User: How does this nanobody sit on its target, a Burkholderiaceae glutathione S-transferase?

Target: MKLVGPWLSGYTRRVGVTLNLLNIPFEHLPYHAYRQPERVAAFSPMKRVPALQLDDGQVLIDSGAIVDYLDSLVPAEQRLMPAGGPERVRAMQLVSYAAACYDKLARYCDELMLRPESHRLPHLQAGYLEQMQAGFGILNDAHAEPWLLGARISQADIMTVIAFQSAAVVMPHAITGDAFPRLARLAQHAMQSTAFSSTVPDLSDLQASGLVGTNGGA

Starting nanobody: QVQLVESGGGLVQAGGSLRLSCAASGSTVSDYTMGWYRQAPGKQRELVAVILAGVLTRYADSVEGRSTISSDNAKNTVYLQLSSLKPEDTAVYYCNAFGPILWGGGERDSYWGQGTQVTVSS

In silico complex, binder last:
């Protein structure tokens, strides 16, 4: 299988962590939708990441559909979503809150990347932050140790850790371990696994996005 | 205006360890991407490690597995723990603050300390 998209994409990282946890081998193709649109278009005409190319050449898109498919490849006891009933509904709702937080973060980042500073609307950016704080508050209060649903890791944990870490990087004053201590513990627990730690964005991606400076030259 | 002061460098034998410190003033380290860079004689300055908002760390390949970057927001200080030191690690080590990370955007500035010398003897 070939996973298309950079680790800087939270939804690509979701698929990467899922592949790692399910022990499914893959080749990582770290093409950016914005910087390398033609390379992404070779796999996904909509120029969206993540894209997962199967061994038969079929390409799956949307991280939600991809991770649902990946669960179908393993025995039920290894799956990252509950099979049904109230437990599945709860897992789906926690995934939805985490994905909604990441979507608001993505809109905030688009303002920073694509809009001149003089044309940004501070009250809209504040509204995005308020919605993220509400969603992370719900997720923080929902926890059961060591994972959100209890003893077993699920897609709710994967999406929550990725959304929280990404938001903390972009909004370090507002999205903090002190404000969301249970999410901080969840992320620390998740990062003990190479399933998560191996999907941290590359230095070149962080530099190209303006999150890390260039060397400056001496 | 951010001011950065490195300390903890010195002479160490190969296989040894050092902890470098970067004390910041004039702003809060959590507002910035904090980093350690190094420059060996005759070479360009290179990235060693970064910590973004105290929560996400990334390392250069040359030091991965042998280094840890961390922050202490209460002391407004960033640390670089180096272990299993090699003669190739001999360099001046610089602390860097890149940012700030702004909610409304804006230009980002880079602030550098004076550097601290690390010398690894064989």
């Amino acid at each position: 299988m070939k996973l298309v998209g950079p680790w800087l994409s939270g939804y690509t990282r979701r698929v990467g962590v899922t592949l790692n946890l399910l022990n499914i081998p893959f080749e990582h193709l770290p093409y950016h939708a914005y910087r390398q649109p033609e390379r992404v278009a070779a796999f996904s005409p909509m120029k969206r990441v993540p894209a997962l190319q199967l061994d038969d050449g079929q390409v799956l898109i949307d991280s939600g559909a991809i991770v649902d498919y990946l669960d179908s490849l393993v025995p039920a006891e290894q799956r990252l979503m509950p099979a049904g009933g109230p437990e599945r509904v709860r897992a789906m709702q926690l995934v939805s809150y985490a994905a909604a937080c990441y979507d608001k973060l993505a809109r905030y980042c688009d303002e920073l990347m694509l809009r001149p500073e003089s044309h940004r609307l501070p009250h809209l950016q504040a509204g995005y932050l308020e919605q993220m704080q509400a969603g992370f508050g719900i997720l923080n209060d929902a926890h059961a140790e060591p994972w959100l649903l209890g003893a077993r890791i699920s897609q709710a944990d994967i999406m929550t850790v990725i959304a929280f870490q990404s938001a903390a990087v972009v909004m370090p004053h507002a999205i903090t371990g002190d404000a969301f201590p249970r999410l901080a513990r969840l992320a620390q627990h998740a990062m003990q696994s190479t399933a998560f730690s191996s999907t941290v964005p590359d230095l070149s991606d962080l530099q190209a996005s303006g999150l890390v400076g260039t060397n400056g030259g001496a | 205006q951010v001011q950065l002061v490195e300390s903890g460098g010195g002479l160490v034998q190969a296989g040894g360890s050092l902890r470098l410190s970067c004390a910041a003033s004039g702003s809060t380290v959590s507002d910035y991407t904090m980093g350690w860079y190094r420059q060996a004689p005759g070479k360009q300055r290179e990235l060693v490690a970064v910590i973004l908002a105290g929560v996400l760390t990334r390392y250069a390949d040359s030091v991965e597995g042998r280094s840890t970057i961390s922050s202490d927001n209460a002391k407004n200080t960033v640390y670089l723990q180096l272990s299993s030191l090699k003669p190739e690690d001999t360099a001046v080590y610089y602390c860097n603050a890149f940012g700030p990370i702004l909610w409304g955007g804006g230009e980002r500035d880079s602030y550098w300390g004076q550097g601290t010398q690390v010398t690894v003897s064989s």

Expert: With each chain numbered sequentially, the binder's CDR2 lies against target Val169, Val200 and Leu206, while CDR1 and CDR3 reach target His173 and the loop around Val212. All structures and outcomes here come from prediction, not experiment.

User: What does changing binder leucine 52 to threonine do?

Expert: Leu52 rests against target Val169, Leu206 and Leu211. The replacement comes out far behind in the prediction, with no reliable pose. Threonine is probably too short and polar for this hydrophobic patch.

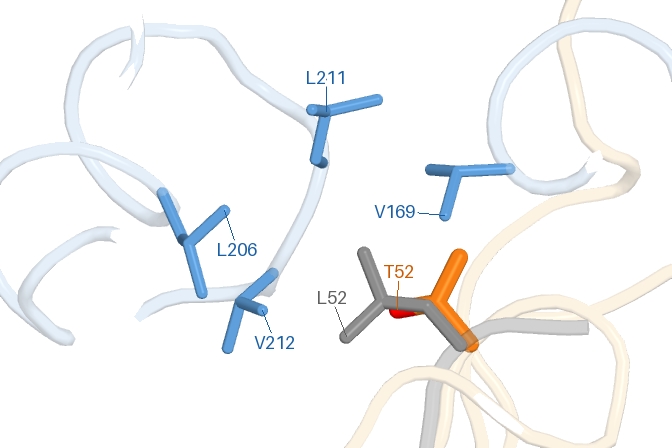
Leucine 52 to threonine, overlaid on the earlier pose near target Val169 and Leu206, with the old side chain gray, the new orange and the target blue. Only one of the repeated predictions is pictured each time, with dashes for its possible hydrogen bonds; the text counts only contacts that most of the models share.

User: And leucine 56 to asparagine with arginine 58 to histidine?

Expert: Leu56 touches target Val169 and Val200; Arg58 bonds to target Pro201's backbone and forms a salt bridge with Asp202. The modelled interface deteriorates sharply, leaving placement uncertain. Lost hydrophobic packing, lost charge or both could be responsible.

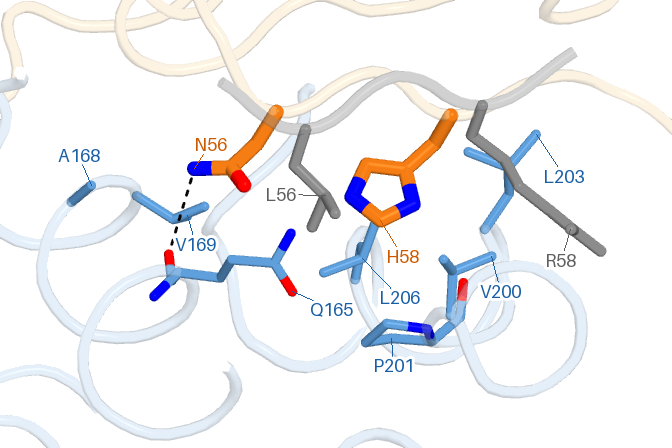
Leucine 56 to asparagine and arginine 58 to histidine, near target Val169, Val200 and Pro201.

User: What about proline 100 to alanine with serine 110 to asparagine?

Expert: Neither original residue steadily contacts the target. Predicted affinity increases, making this the incumbent, the design subsequent trials build on. Ala100 meets target Leu211, while Asn110 makes no lasting contact. Removing proline may relax CDR3, but neither replacement is isolated.

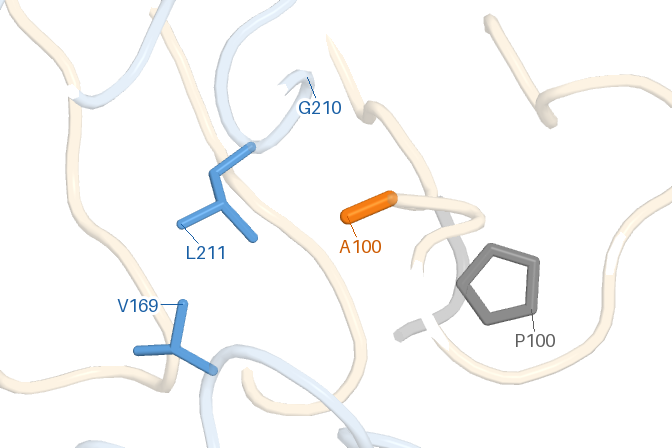
Proline 100 to alanine, overlaid on the new pose near target Gly210 and Leu211.

User: Valine 55 to leucine with arginine 108 to threonine?

Expert: Val55 leans on target Gln165, and Arg108 grazes target Gly210. Predicted affinity is essentially unchanged, so the incumbent stays. Leu55 only brushes the surface and Thr108 has no steady partner, suggesting both positions are peripheral.

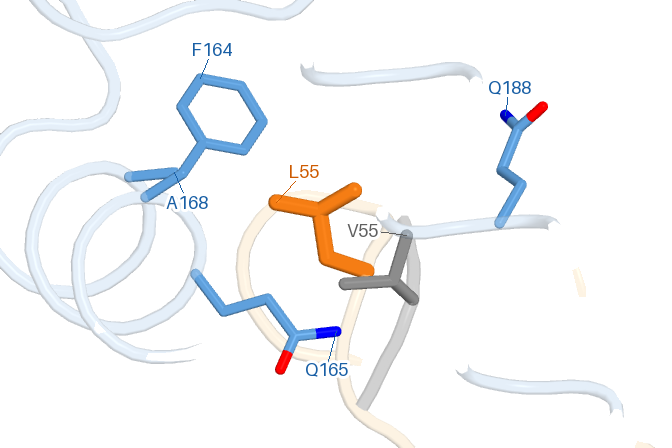
Valine 55 to leucine, near target Phe164, Gln165 and Ala168.

User: How does arginine 58 to lysine fare?

Expert: Arg58 now bonds to the backbone of target Val200 and Pro201 and pairs with Asp202. The replacement is computed to be favorable and is kept. Lys58 retains the Pro201 bond and lies against target Asp202 and Leu203, while binder Ile101 gains a backbone bond to target Gly210. The slimmer cation may fit better, even without the salt bridge.

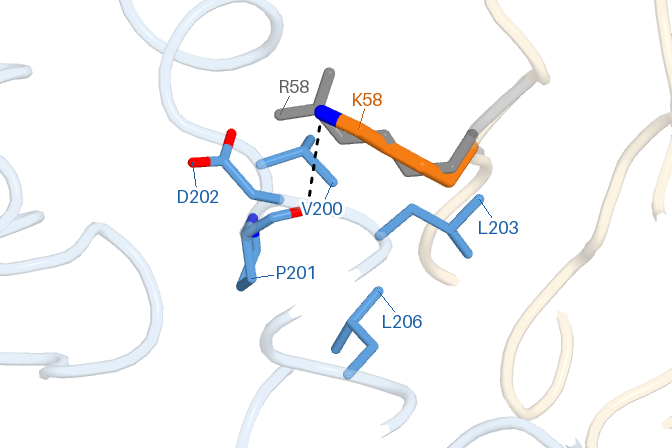
Arginine 58 to lysine, near target Pro201, Asp202 and Leu203.

User: Leucine 52 to phenylalanine with leucine 56 to isoleucine?

Expert: Leu52 sits among target Val169, Leu206 and Val212; Leu56 meets target Gln165, Val169 and Val200. Predicted affinity decreases greatly, and no dependable pose emerges. Both replacements remain hydrophobic, so shape is the likely problem.

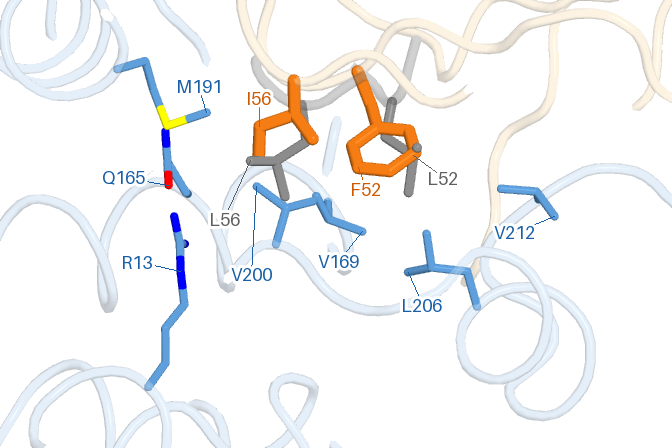
Leucine 52 to phenylalanine and leucine 56 to isoleucine, near target Val169, Val200 and Leu206.

User: Suppose leucine 52 to phenylalanine comes with alanine 53 to leucine?

Expert: Beside Leu52's patch, Ala53 skims target Ala168, Val169 and Pro172. This pair also falls far behind in the prediction and cannot be placed reliably. The added bulk may crowd CDR2.

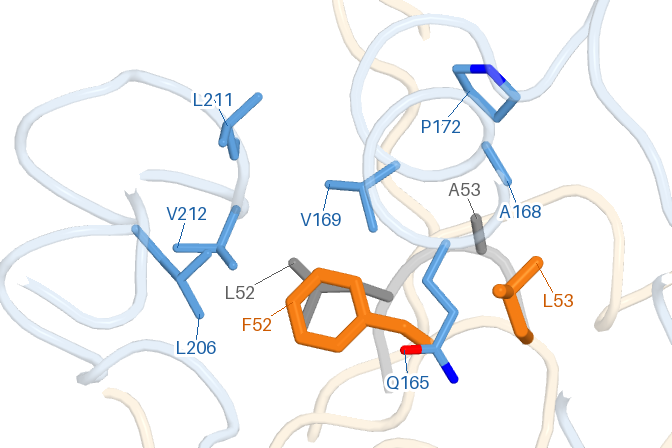
Leucine 52 to phenylalanine and alanine 53 to leucine, near target Val169, Pro172 and Leu206.

User: Aspartate 31 to asparagine with isoleucine 101 to valine?

Expert: Asp31 touches target His173, and Ile101 shares a backbone bond with target Gly210. The trial comes out about level in the prediction, and neither replacement is kept. Asn31 still meets His173, while Val101 loses steady contact, so the Gly210 bond seems dispensable.

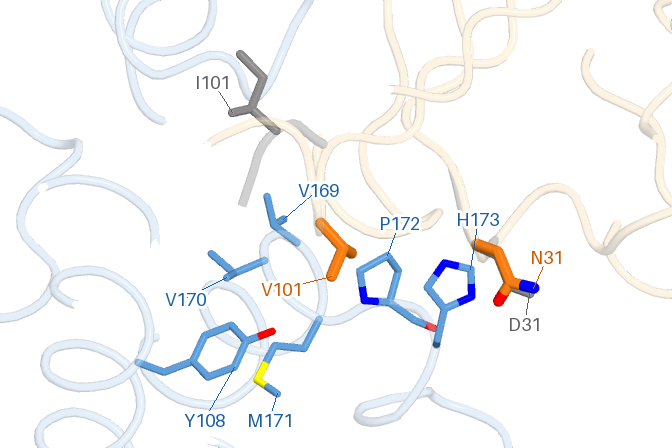
Aspartate 31 to asparagine and isoleucine 101 to valine, overlaid on the new pose near target Pro172 and His173.

User: What happens with phenylalanine 98 to leucine?

Expert: Phe98 lies along target Leu211, Val212 and Gly213. The modelled interface improves greatly, giving a new incumbent. Leu98 touches only Val212, but binder Tyr37 reaches target Gly217, and binder Leu47's backbone bonds to target Asn215. The smaller side chain may let the target's tail settle against the framework.

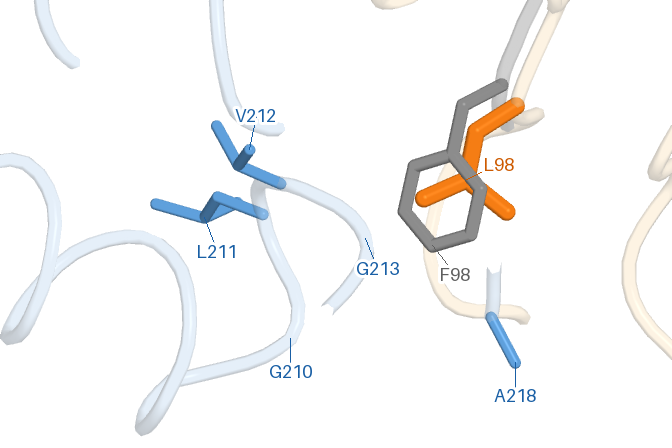
Phenylalanine 98 to leucine, near target Leu211, Val212 and Gly213.

User: Leucine 52 to serine with glycine 105 to arginine?

Expert: Leu52 contacts target Val169, Leu206 and Val212; Gly105 grazes target Glu117 and Arg120. The pair is expected to reduce affinity greatly. Ser52 bonds to target Ala168's backbone, and Arg105's backbone to Glu117, but binder Thr33 loses its hold on the target. The new polar bonds probably cannot repay the lost packing.

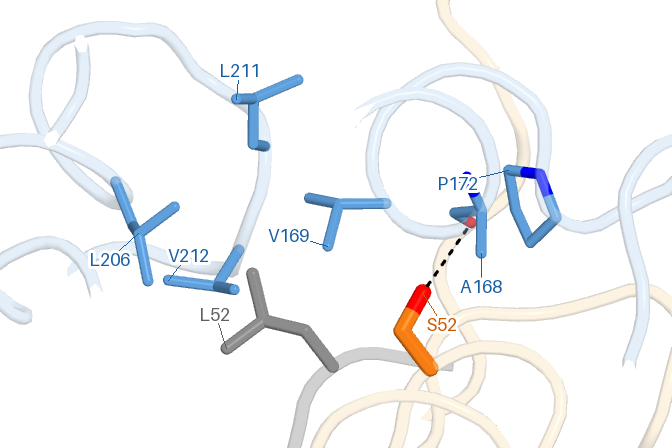
Leucine 52 to serine, near target Ala168, Val169 and Leu206.

User: And leucine 56 to valine with leucine 102 to isoleucine?

Expert: Leu56 rests on target Val169 and Val200, and Leu102's backbone bonds to target Arg120. Predicted affinity decreases. Val56 only brushes those valines and Ile102 loses the bond, so either shorter reach or a shifted CDR3 could explain it.

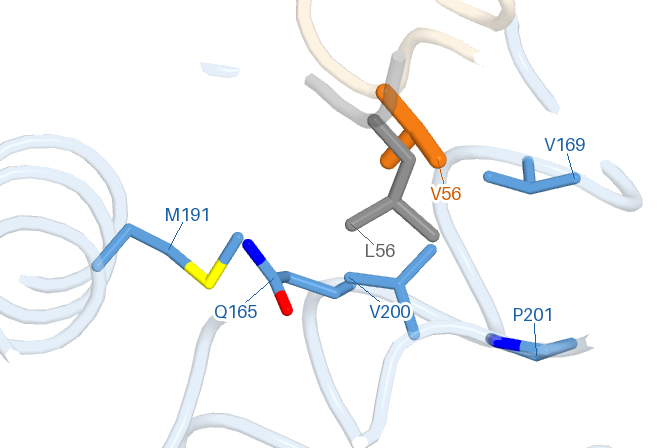
Leucine 56 to valine, near target Val169 and Val200.

User: Leucine 52 to glycine with leucine 102 to glutamate?

Expert: These leucines engage the target's hydrophobic patch and Arg120, respectively. The combination is computed to be strongly unfavorable. Gly52 has no steady contact, Glu102 merely skims target Leu112 and Arg120, and binder Thr33 disengages. An unfilled patch is a plausible cause, though glutamate may contribute.

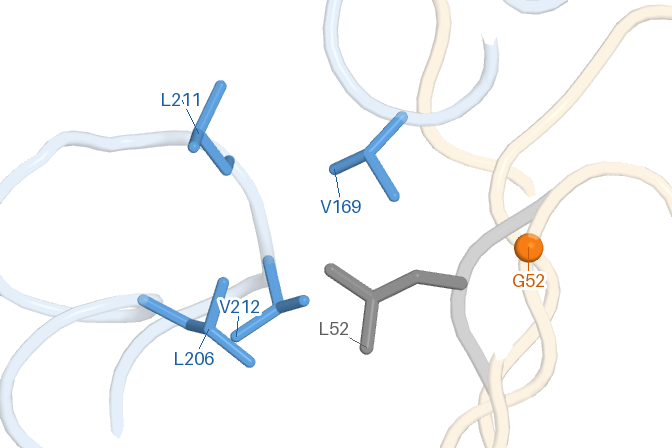
Leucine 52 to glycine, near target Val169, Leu206 and Val212.

User: What about threonine 33 to leucine?

Expert: Thr33 hydrogen-bonds to target Leu211's backbone and touches Val212. The modelled interface deteriorates severely, with no trustworthy pose. Leucine lacks the hydroxyl and may also be too large.

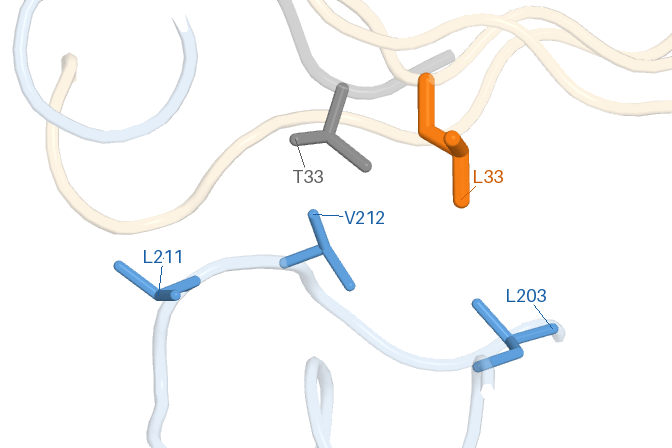
Threonine 33 to leucine, near target Leu211 and Val212.

User: Leucine 52 to lysine?

Expert: Leu52 bridges target Val169, Leu206 and Val212. Predicted affinity decreases steeply. Lys52 meets target Pro172 instead, and binder Asp31 and Thr33 lose their hydrogen bonds. The charge probably avoids burial, leaving the patch unfilled.

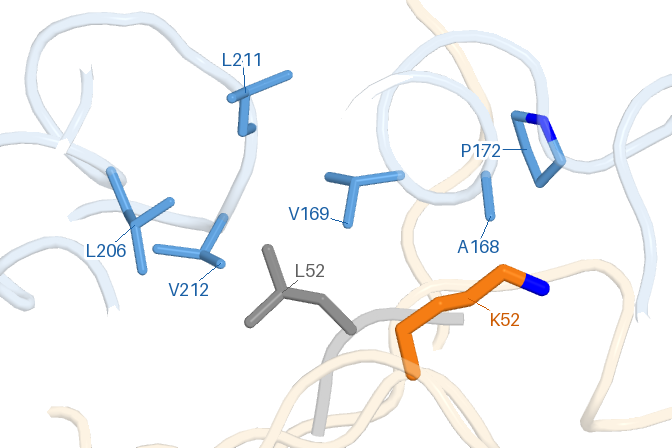
Leucine 52 to lysine, near target Val169, Pro172 and Leu206.

User: Valine 50 to proline?

Expert: Val50 presses against target Val212. The variant comes out far behind in the prediction, without a reliable pose to explain why. Proline lacks a backbone amide hydrogen and may distort the binder's strand.

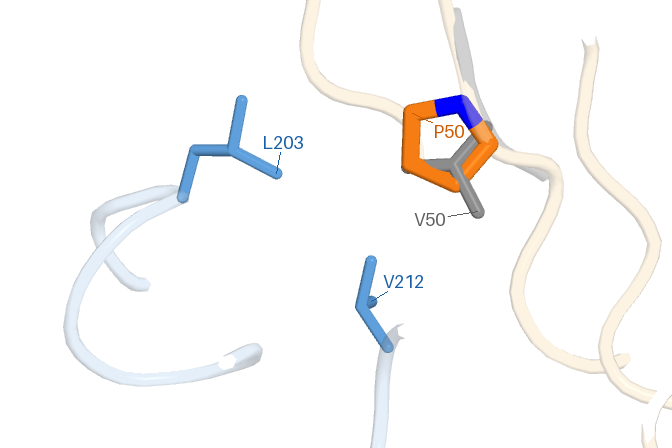
Valine 50 to proline, overlaid on the earlier pose near target Leu203 and Val212.

User: And alanine 53 to tyrosine?

Expert: Ala53 lightly contacts target Ala168, Val169 and Pro172. This replacement is expected to reduce affinity. Tyr53 settles on Val169 and Pro172, but binder Asp31 loses target His173, and binder Leu52 loses target Leu206. The ring may displace its neighbors.

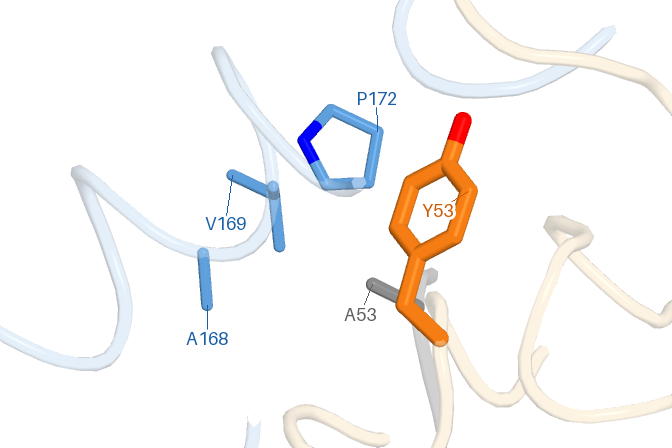
Alanine 53 to tyrosine, near target Ala168, Val169 and Pro172.

User: Which design leads overall?

Expert: The incumbent carries arginine 58 to lysine, phenylalanine 98 to leucine, proline 100 to alanine and serine 110 to asparagine. It comes out far ahead of the start in the prediction, with a confidently modelled interface.

Its sequence: QVQLVESGGGLVQAGGSLRLSCAASGSTVSDYTMGWYRQAPGKQRELVAVILAGVLTKYADSVEGRSTISSDNAKNTVYLQLSSLKPEDTAVYYCNALGAILWGGGERDNYWGQGTQVTVSS

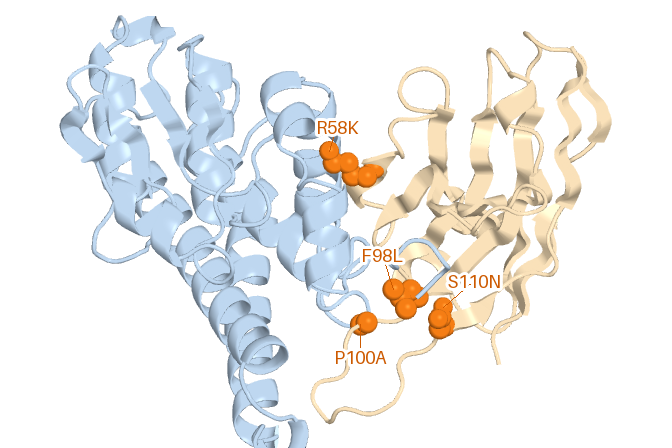
The final complex, with the target pale blue, the binder pale orange and the replaced side chains as orange spheres.

User: What does this target want from a binder?

Expert: The predictions favor closely fitted aliphatic side chains: binder Leu52 among target Val169, Leu206 and Val212, binder Val50 and Leu98 against Val212, and probably binder Leu56 on target Val169 and Val200. Around these, they favor a small hydrogen-bonding threonine at 33 for target Leu211's backbone, lysine at 58 beside target Asp202, and a small residue at 53. Binder Trp103 nestles among target Tyr108, Leu124 and Tyr128, though no trial tests it.

They argue against shrinking or charging position 52, and probably against enlarging it. They also disfavor leucine at 33, proline at 50, and aromatic bulk at 53 or 98.